Q: The target is a bacterial VRR-NUC domain-containing protein, with this sequence: MLESKIEAKVTEYAKKQGLLVYKFTSPNNKGVPDRIFIYKGNVFFIEFKSARGRFSKLQKFTIEQIKNNSIAVYTVRNVQHGIRIIKNYVDREKLY

The starting nanobody, numbered sequentially along its chain, is: DVQLVESGGGLVQPGGSLRLSCAASESITKYKMMAWYRQGPGEQRELVAVILRSGFAIYADSVKGRFTISRDNAKNMVYLLMSNLRPEDTAVYYCNREGLDPWGQGTQVTVSS

This is the structural model for those sequences.
């Protein structure tokens, strides 16, 4: 499945669950994960990759900077994985 | 709850510059990120720029290379330096922490000849 299709499906699910989702768009936005997700004070990023997608050096550096700030960055290569990540945040907030 | 007060907006010609300020009522060092958002007429609020606790900045592609987010922890201030402004940058600009209520009133930026 194309990464753009995976991205679209995961994003649609997240918005239906009440998450704020913003895109860092354009082929010239070097190194930044594809989308930021915000839910009840939880902030995380998802980078969508096809099954064979690789990380550039700049992507690896940027992801490390984000992680060093205690913000999670997930690599998602299929829709079910992305859905599971979103659901975990939604379910976590149900637990109080 | 934190109070966030945005200022520095105004009317500016295309190609012009403005510096937006965000004053927080408490230490901003406790937040994982601070961000600027904007909302144009009839549009949904969009994320413009993020600054992480370390000072690492991330920008929406539409503003990268033109806008600079910065923070002054001692003054509890976050700034957005906007240069080479375009009509499509016209919006109400808001600062916020991790997307949580409350939001400030925002500051209007209008880019028009």
């Amino acid at each position: 499945m194309l990464e753009s299709k995976i991205e679209a499906k995961v994003t649609e699910y997240a918005k239906k669950q009440g998450l704020l989702v913003y895109k860092f768009t354009s082929p010239n936005n070097k190194g930044v994960p594809d989308r930021i997700f915000i839910y009840k004070g939880n902030v995380f990023f998802i980078e969508f990759k096809s099954a064979r997608g690789r990380f550039s050096k700049l992507q690896k550096f940027t992801i490390e900077q984000i992680k060093n700030n205690s913000i999670a960055v997930y690599t998602v290569r299929n829709v079910q994985h992305g859905i599971r990540i979103i659901k975990n945040y939604v379910d976590r907030e149900k637990l109080y | 709850d934190v109070q966030l007060v945005e200022s520095g907006g105004g009317l500016v010609q295309p190609g012009g510059s403005l510096r937006l300020s965000c004053a927080a009522s408490e230490s901003i060092t406790k937040y994982k990120m601070m961000a600027w958002y904007r909302q144009g007429p009839g549009e949904q609020r969009e994320l413009v720029a993020v600054i992480l606790r370390s000072g690492f900045a991330i920008y929406a592609d539409s503003v990268k290379g033109r806008f600079t987010i910065s923070r002054d922890n001692a003054k509890n201030m976050v700034y957005l330096l906007m240069s080479n402004l375009r009509p499509e940058d016209t919006a109400v600009y808001y600062c916020n922490r991790e997307g949580l209520d409350p939001w400030g009133q925002g500051t209007q930026v209008t880019v028009s000849s």

All structures and binding outcomes here are computational predictions, and none has been measured.

What does F56N, in the binder's CDR2, do?

A: It is predicted to impair binding severely. F56 lies against the target's T62 and Q65, whereas the asparagine variant cannot be placed on the target with confidence. A small polar amide probably makes a poor replacement for the ring's nonpolar surface. The starting design remains the parent, the best so far, on which each trial builds.

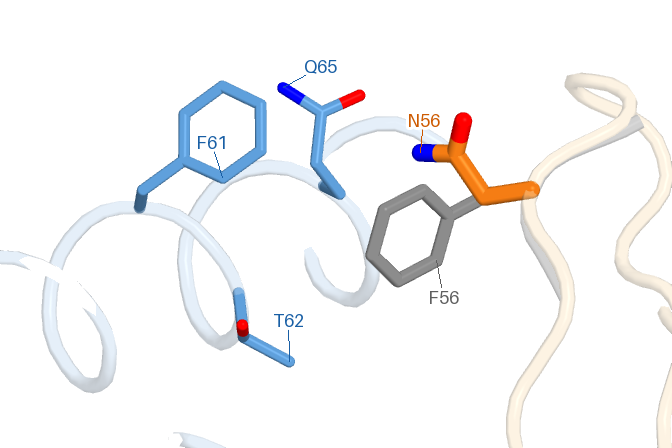
F56N on the parent's pose near target F61, T62 and Q65, with the old side chain gray, the new one orange and target residues blue. The close-ups each come from a single predicted structure, whose polar contacts are dashed; the text counts only contacts that most of the models share.

Q: How about L52F/I58Y, both in CDR2?

A: Predicted affinity falls sharply. In the parent, L52 rests on the target's helix at I66 and N69, and I58 sits among target F24, V32, F45 and I66. No reliable pose emerges with the two aromatic rings. They may crowd these surfaces, though the trial cannot separate their effects.

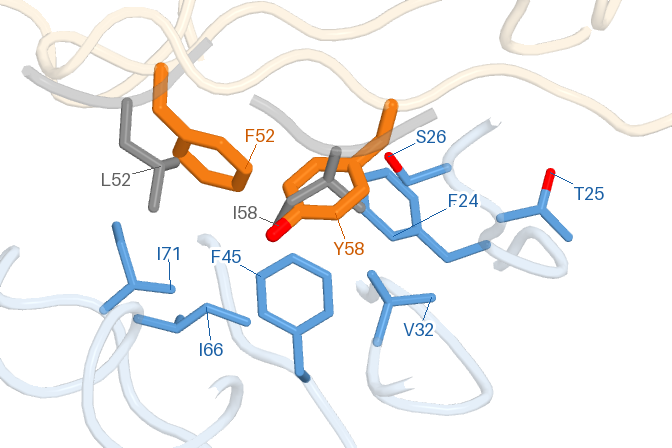
L52F/I58Y with target F24, V32, F45, I66 and I71.

Q: What happens with the charge reversal K32E in CDR1?

A: Computed binding goes down. K32 donates a hydrogen bond to the backbone of target S70 and leans on I71. With glutamate the nanobody adopts a different pose, where E32 forms a salt bridge with target K67 and touches A72, V73 and Y74. A carboxylate cannot donate the original bond, and the new ion pair apparently does not make up for the rearrangement.

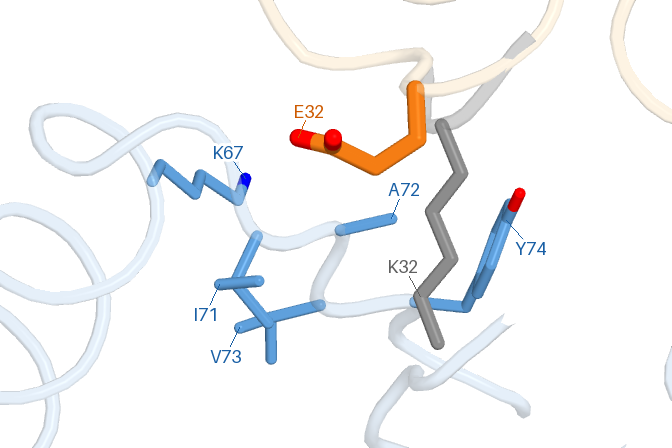
K32E, with the parent laid onto the new pose, beside target K67, I71, A72, V73 and Y74.

Q: And L52H/L100F, spanning CDR2 and CDR3?

A: Predicted affinity decreases greatly. The parent's L52 meets target I66 and N69, while L100 covers the loop at K40 and G41. The variant has no dependable pose. Rigid rings may fit less well than leucines, but either substitution could be responsible.

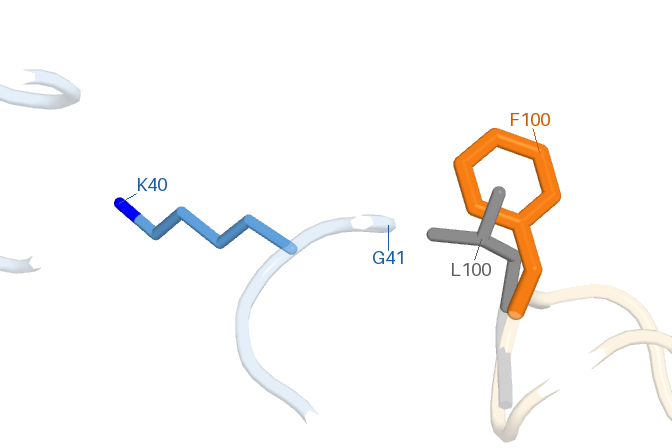
L100F on the parent's pose, next to target K40 and G41.

Q: What comes of F56L in CDR2 with E98Q in CDR3?

A: The pair is predicted to improve binding. Q98 keeps the glutamate's contacts with target G41 and V43 and adds a hydrogen bond to the G41 backbone, plausibly because an amide can donate one. L56 only grazes Q65 and I66, where phenylalanine lay against T62 and Q65. Elsewhere, binder M33 loses touch with target I36, I58 with I66, and K64 loses its hydrogen bond to N29. The new bond may outweigh these losses, but neither substitution can be credited alone. F56L/E98Q becomes the parent.

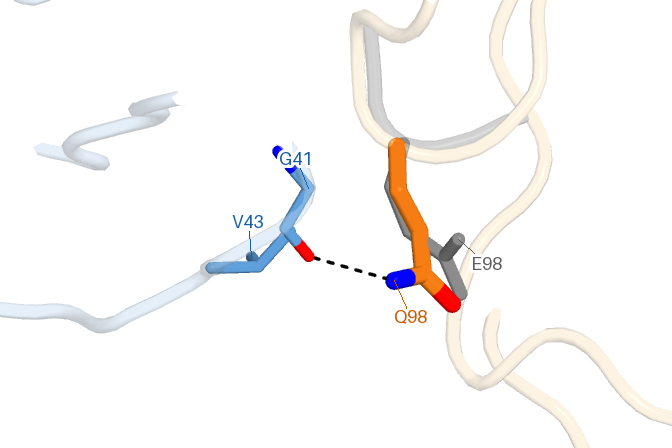
E98Q beside target G41 and V43.

Q: How does L52A fare on that parent?

A: Computed binding goes down steeply. L52 now spans target I66, N69 and I71, and with alanine the complex can no longer be modelled confidently. A methyl group is probably too short to reach across those isoleucines.

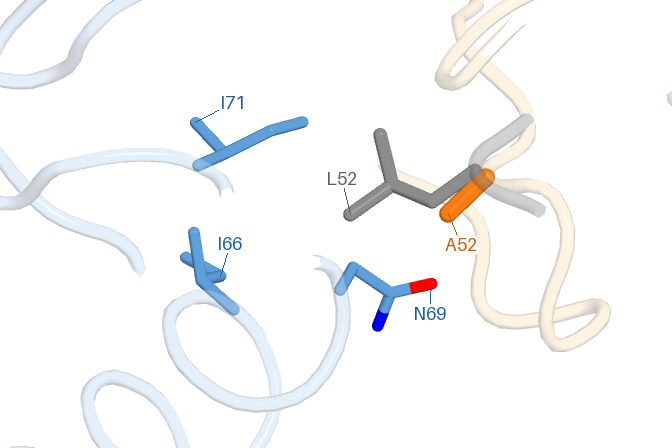
L52A on the parent's pose, with target I66, N69 and I71.

Q: What about I58M/Q98T?

A: Together they are predicted to impair binding heavily. The parent has I58 against target F24, V32 and F45, and Q98 hydrogen-bonded to the G41 backbone. The variant's placement is uncertain. Methionine changes the shape of one side chain and threonine shortens the other, and this trial alone cannot tell which matters.

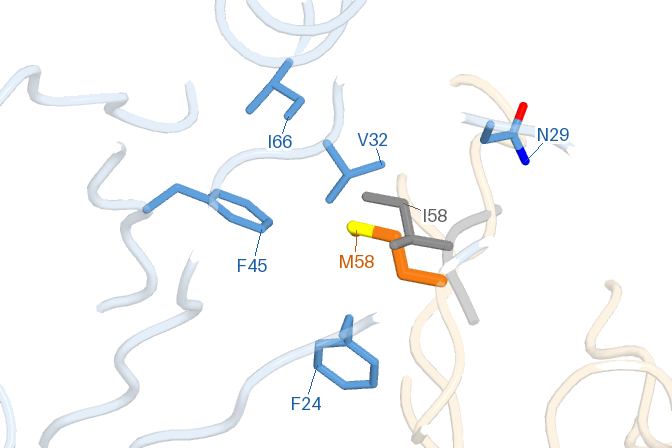
I58M among target F24, N29, V32, F45 and I66.

Q: What is the effect of L52N?

A: Predicted affinity falls a long way. Leucine's contacts with target I66, N69 and I71 give way to a complex with no trustworthy pose. Asparagine is close to leucine in shape but polar, so alongside the alanine result this suggests the position needs hydrophobic character as well as reach.

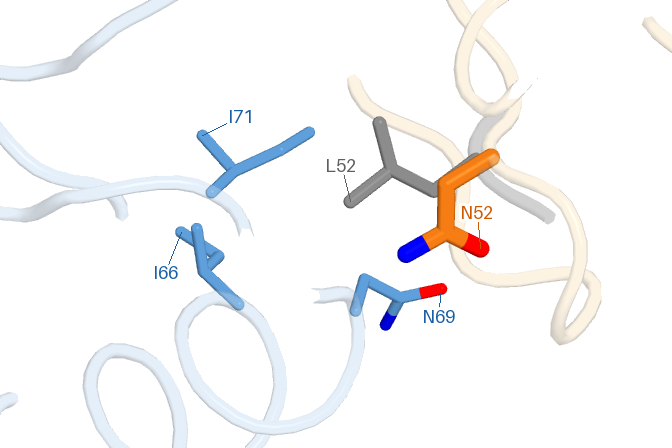
L52N on the parent's pose, facing target I66, N69 and I71.

Q: And the CDR3 pair Q98V/L100E?

A: There is a large decrease in predicted affinity, and no convincing pose. Valine cannot make the side-chain hydrogen bond that glutamine can offer target G41, and glutamate puts a charge where L100 lay on K40 and G41. Either could hurt, and the nearby target lysine is evidently no guarantee that an acid will help.

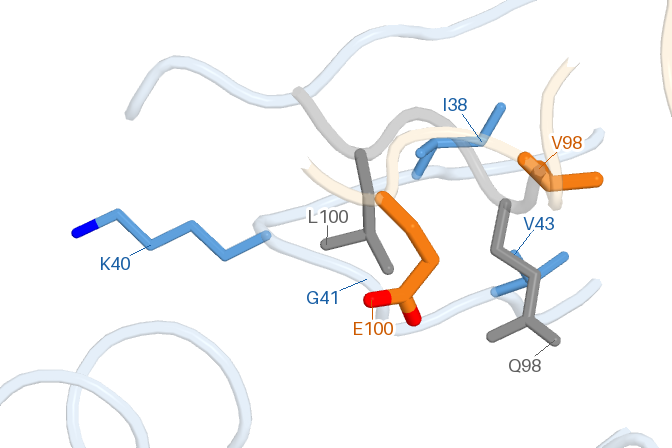
Q98V/L100E with target I38, K40, G41 and V43.

Q: What does I58Y do by itself?

A: It is predicted to impair binding substantially. Y58 still touches target F24 and V32, but meets N29 instead of F45. Binder V50 gains contact with F24, while Y59 loses its backbone hydrogen bond to N29. The rigid, polar-tipped ring seems unable to settle into the hydrophobic patch as an aliphatic chain does.

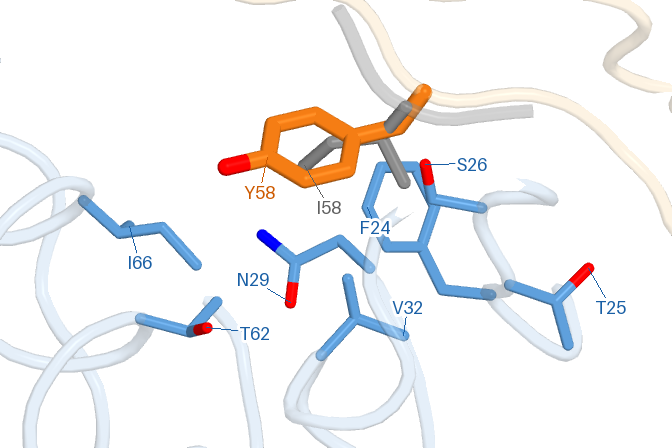
I58Y with target F24, N29, V32 and I66.

Q: How does K32Y turn out?

A: Computed binding goes down markedly. K32 lies along target S70 and I71 and bonds to the S70 backbone, while the tyrosine variant finds no well-defined position. As with glutamate, the likely problem is losing a long, flexible chain tipped with a positively charged donor.

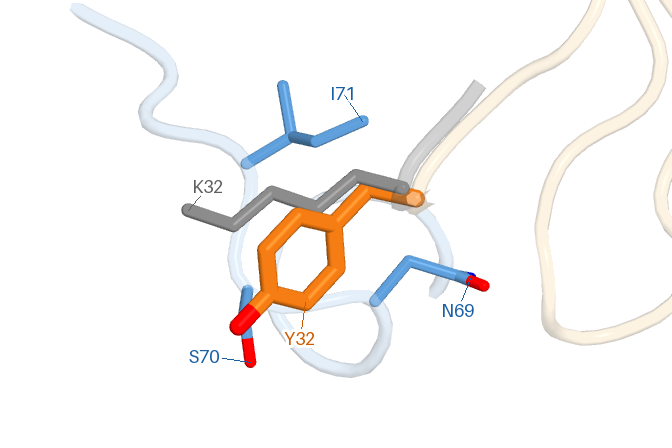
K32Y on the parent's pose, near target N69, S70 and I71.

Q: What follows from S54D/I58T in CDR2?

A: Predicted affinity drops far below the parent's, and the pose becomes unreliable. S54 hydrogen-bonds to target N69 through both backbone and side chain, an arrangement that a charged aspartate could disturb. Threonine offers target F24, V32 and F45 less nonpolar surface than isoleucine. Their separate effects are unknown.

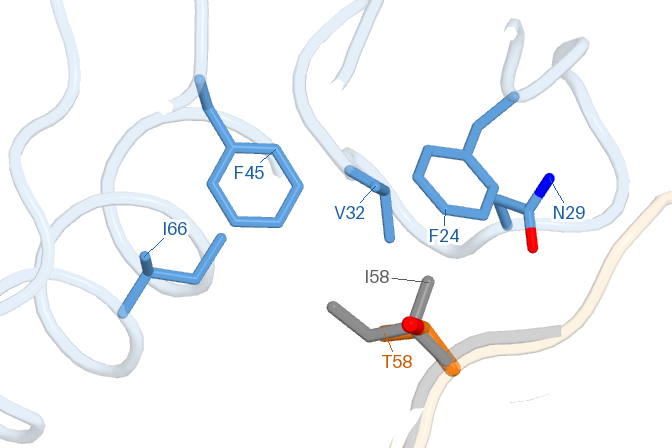
I58T on the parent's pose, with target F24, N29, V32, F45 and I66.

Q: And I58M alone?

A: Predicted affinity rises. M58 touches the same target residues as isoleucine: F24, V32 and F45. The gains appear elsewhere, as binder M33 meets target I36 and I38, and K64 recovers its hydrogen bond to N29. A flexible, unbranched chain may let the surrounding interface settle better. This also points to Q98T as the trouble in I58M/Q98T, since the two variants differ only there. I58M joins F56L/E98Q in the parent.

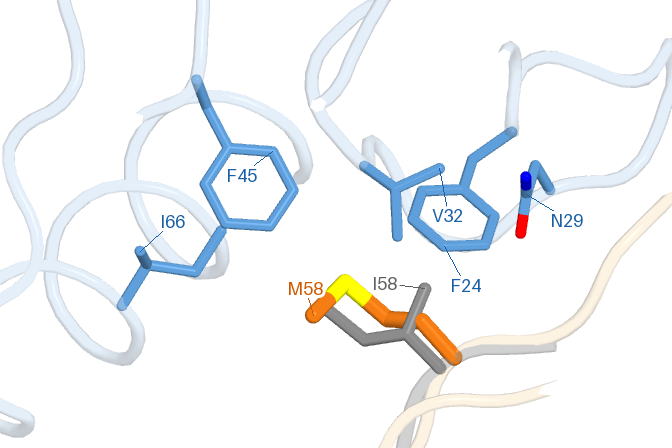
I58M with target F24, N29, V32, F45 and I66.

Q: What about R53P/Y59L, both in CDR2?

A: Predicted affinity decreases. R53 makes a backbone hydrogen bond to target N69, whereas P53 merely rests against it. L59 brushes F24 and N29, little different from tyrosine's light touch on F24. Binder K32 also loses packing against target S70, M33 against I36, and K64 loses its bond to N29. Proline lacks a backbone NH and restricts the loop, making it a plausible cause, though it is not tested alone.

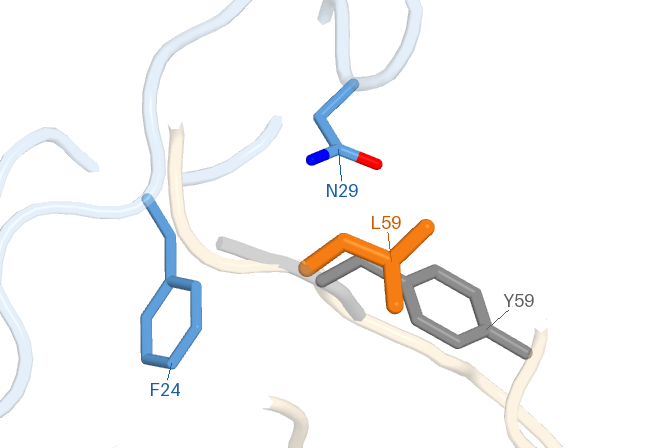
Y59L beside target F24 and N29.

Q: What does G99K do in CDR3?

A: It is predicted to impair binding strongly. G99 makes only glancing contact with target I38, yet the lysine variant has no credible pose. There may be little room for a side chain here, or the loop may need glycine's backbone freedom.

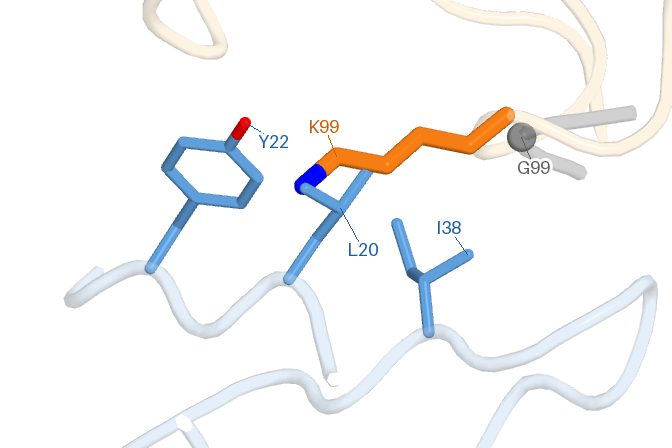
G99K on the parent's pose, near target L20, Y22 and I38.

Q: How does K32H/G99D, across CDR1 and CDR3, compare?

A: Computed binding goes down by a wide margin, leaving the pose in doubt. Histidine is shorter than the lysine that reaches the target's S70 backbone, and aspartate brings bulk and charge near the hydrophobic I38. Both positions have resisted other single substitutions, so either could account for this.

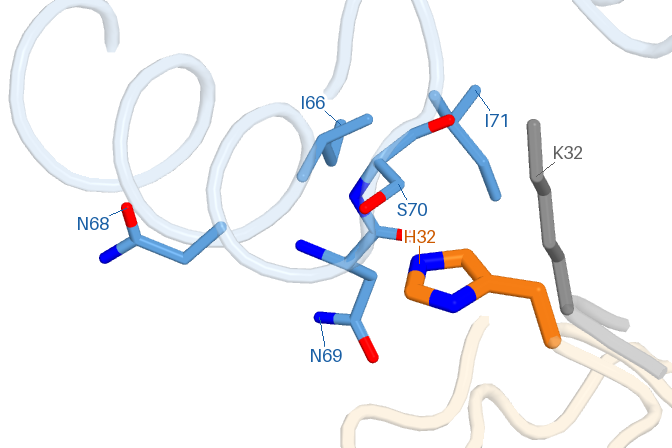
K32H on the parent's pose, with target I66, N68, N69, S70 and I71.

Q: And L52V/L100F?

A: Predicted affinity falls considerably. The parent's L52 bridges target I66, N69 and I71, and L100 sits on G41, but the variant cannot be positioned reliably. Valine may be too short, as alanine seems to be, although the added ring in CDR3 could also contribute.

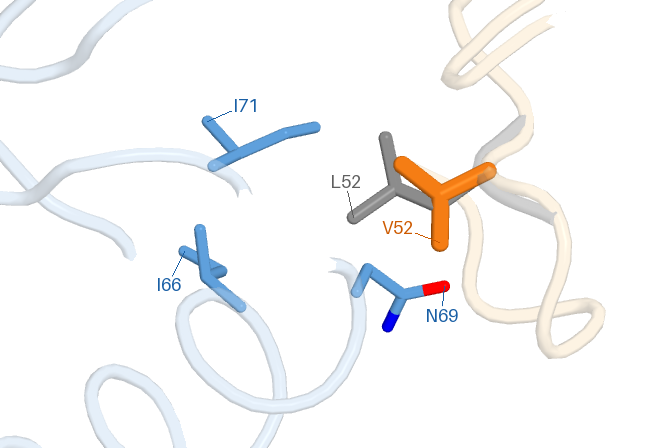
L52V on the parent's pose, beside target I66, N69 and I71.

Q: What happens with Y59R in CDR2?

A: Predicted affinity is essentially unchanged. Y59 only skims target F24, and R59 makes a backbone hydrogen bond to N29. That bond does not require arginine, since tyrosine makes it in the starting design. The side chain here seems to matter little, and the parent keeps Y59.

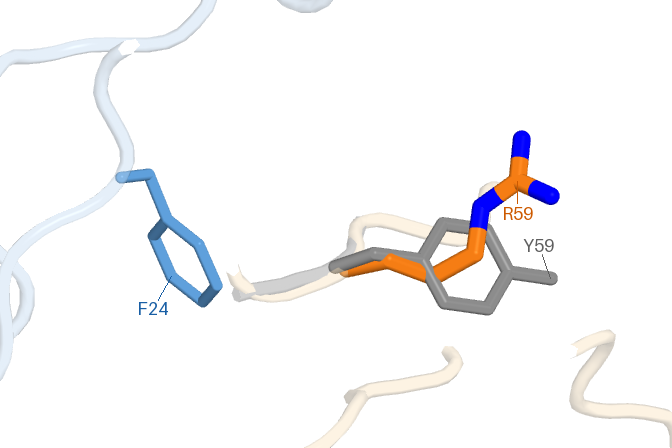
Y59R next to target F24.

Q: Which design comes out best overall?

A: The one carrying F56L/I58M/E98Q. Its predicted affinity is far higher than the starting design's, though its modelled interface is only moderately confident. Its sequence is: DVQLVESGGGLVQPGGSLRLSCAASESITKYKMMAWYRQGPGEQRELVAVILRSGLAMYADSVKGRFTISRDNAKNMVYLLMSNLRPEDTAVYYCNRQGLDPWGQGTQVTVSS

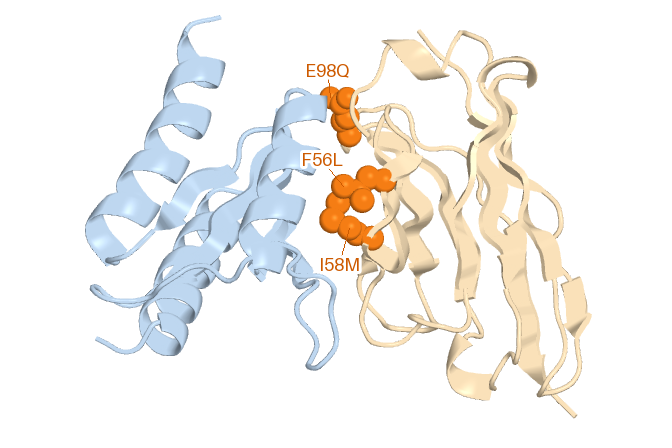
The final complex, with the target pale blue, the binder pale orange and side chains that differ from the start as orange spheres.

Q: What does this target want from a binder?

A: The predictions favor nonpolar side chains of the right shape, supported by hydrogen bonds. In CDR2, that means leucine at 52 across target I66, N69 and I71, and methionine at 58 on F24, V32 and F45. Position 56, by target Q65, accommodates leucine or phenylalanine. Binder M33 covers target I36, I38 and V43, while Y37, L47 and V50 cover the area around Y22 and F24, though none of these is varied.

For polar contacts, they favor lysine at 32 and glutamine at 98, reaching the target backbone at S70 and G41. The best design also keeps R53 and S54 bonded to target N69, K64 bonded to N29, and L100 on G41. Glycine is preferred at 99, while 59 tolerates arginine.

They disfavor alanine or asparagine at 52, asparagine at 56, tyrosine at 58, glutamate or tyrosine at 32, threonine at 98 and lysine at 99. Substitutions at 53, 54 and 100 appear only in pairs with lower predicted affinity, so the case against them is less certain.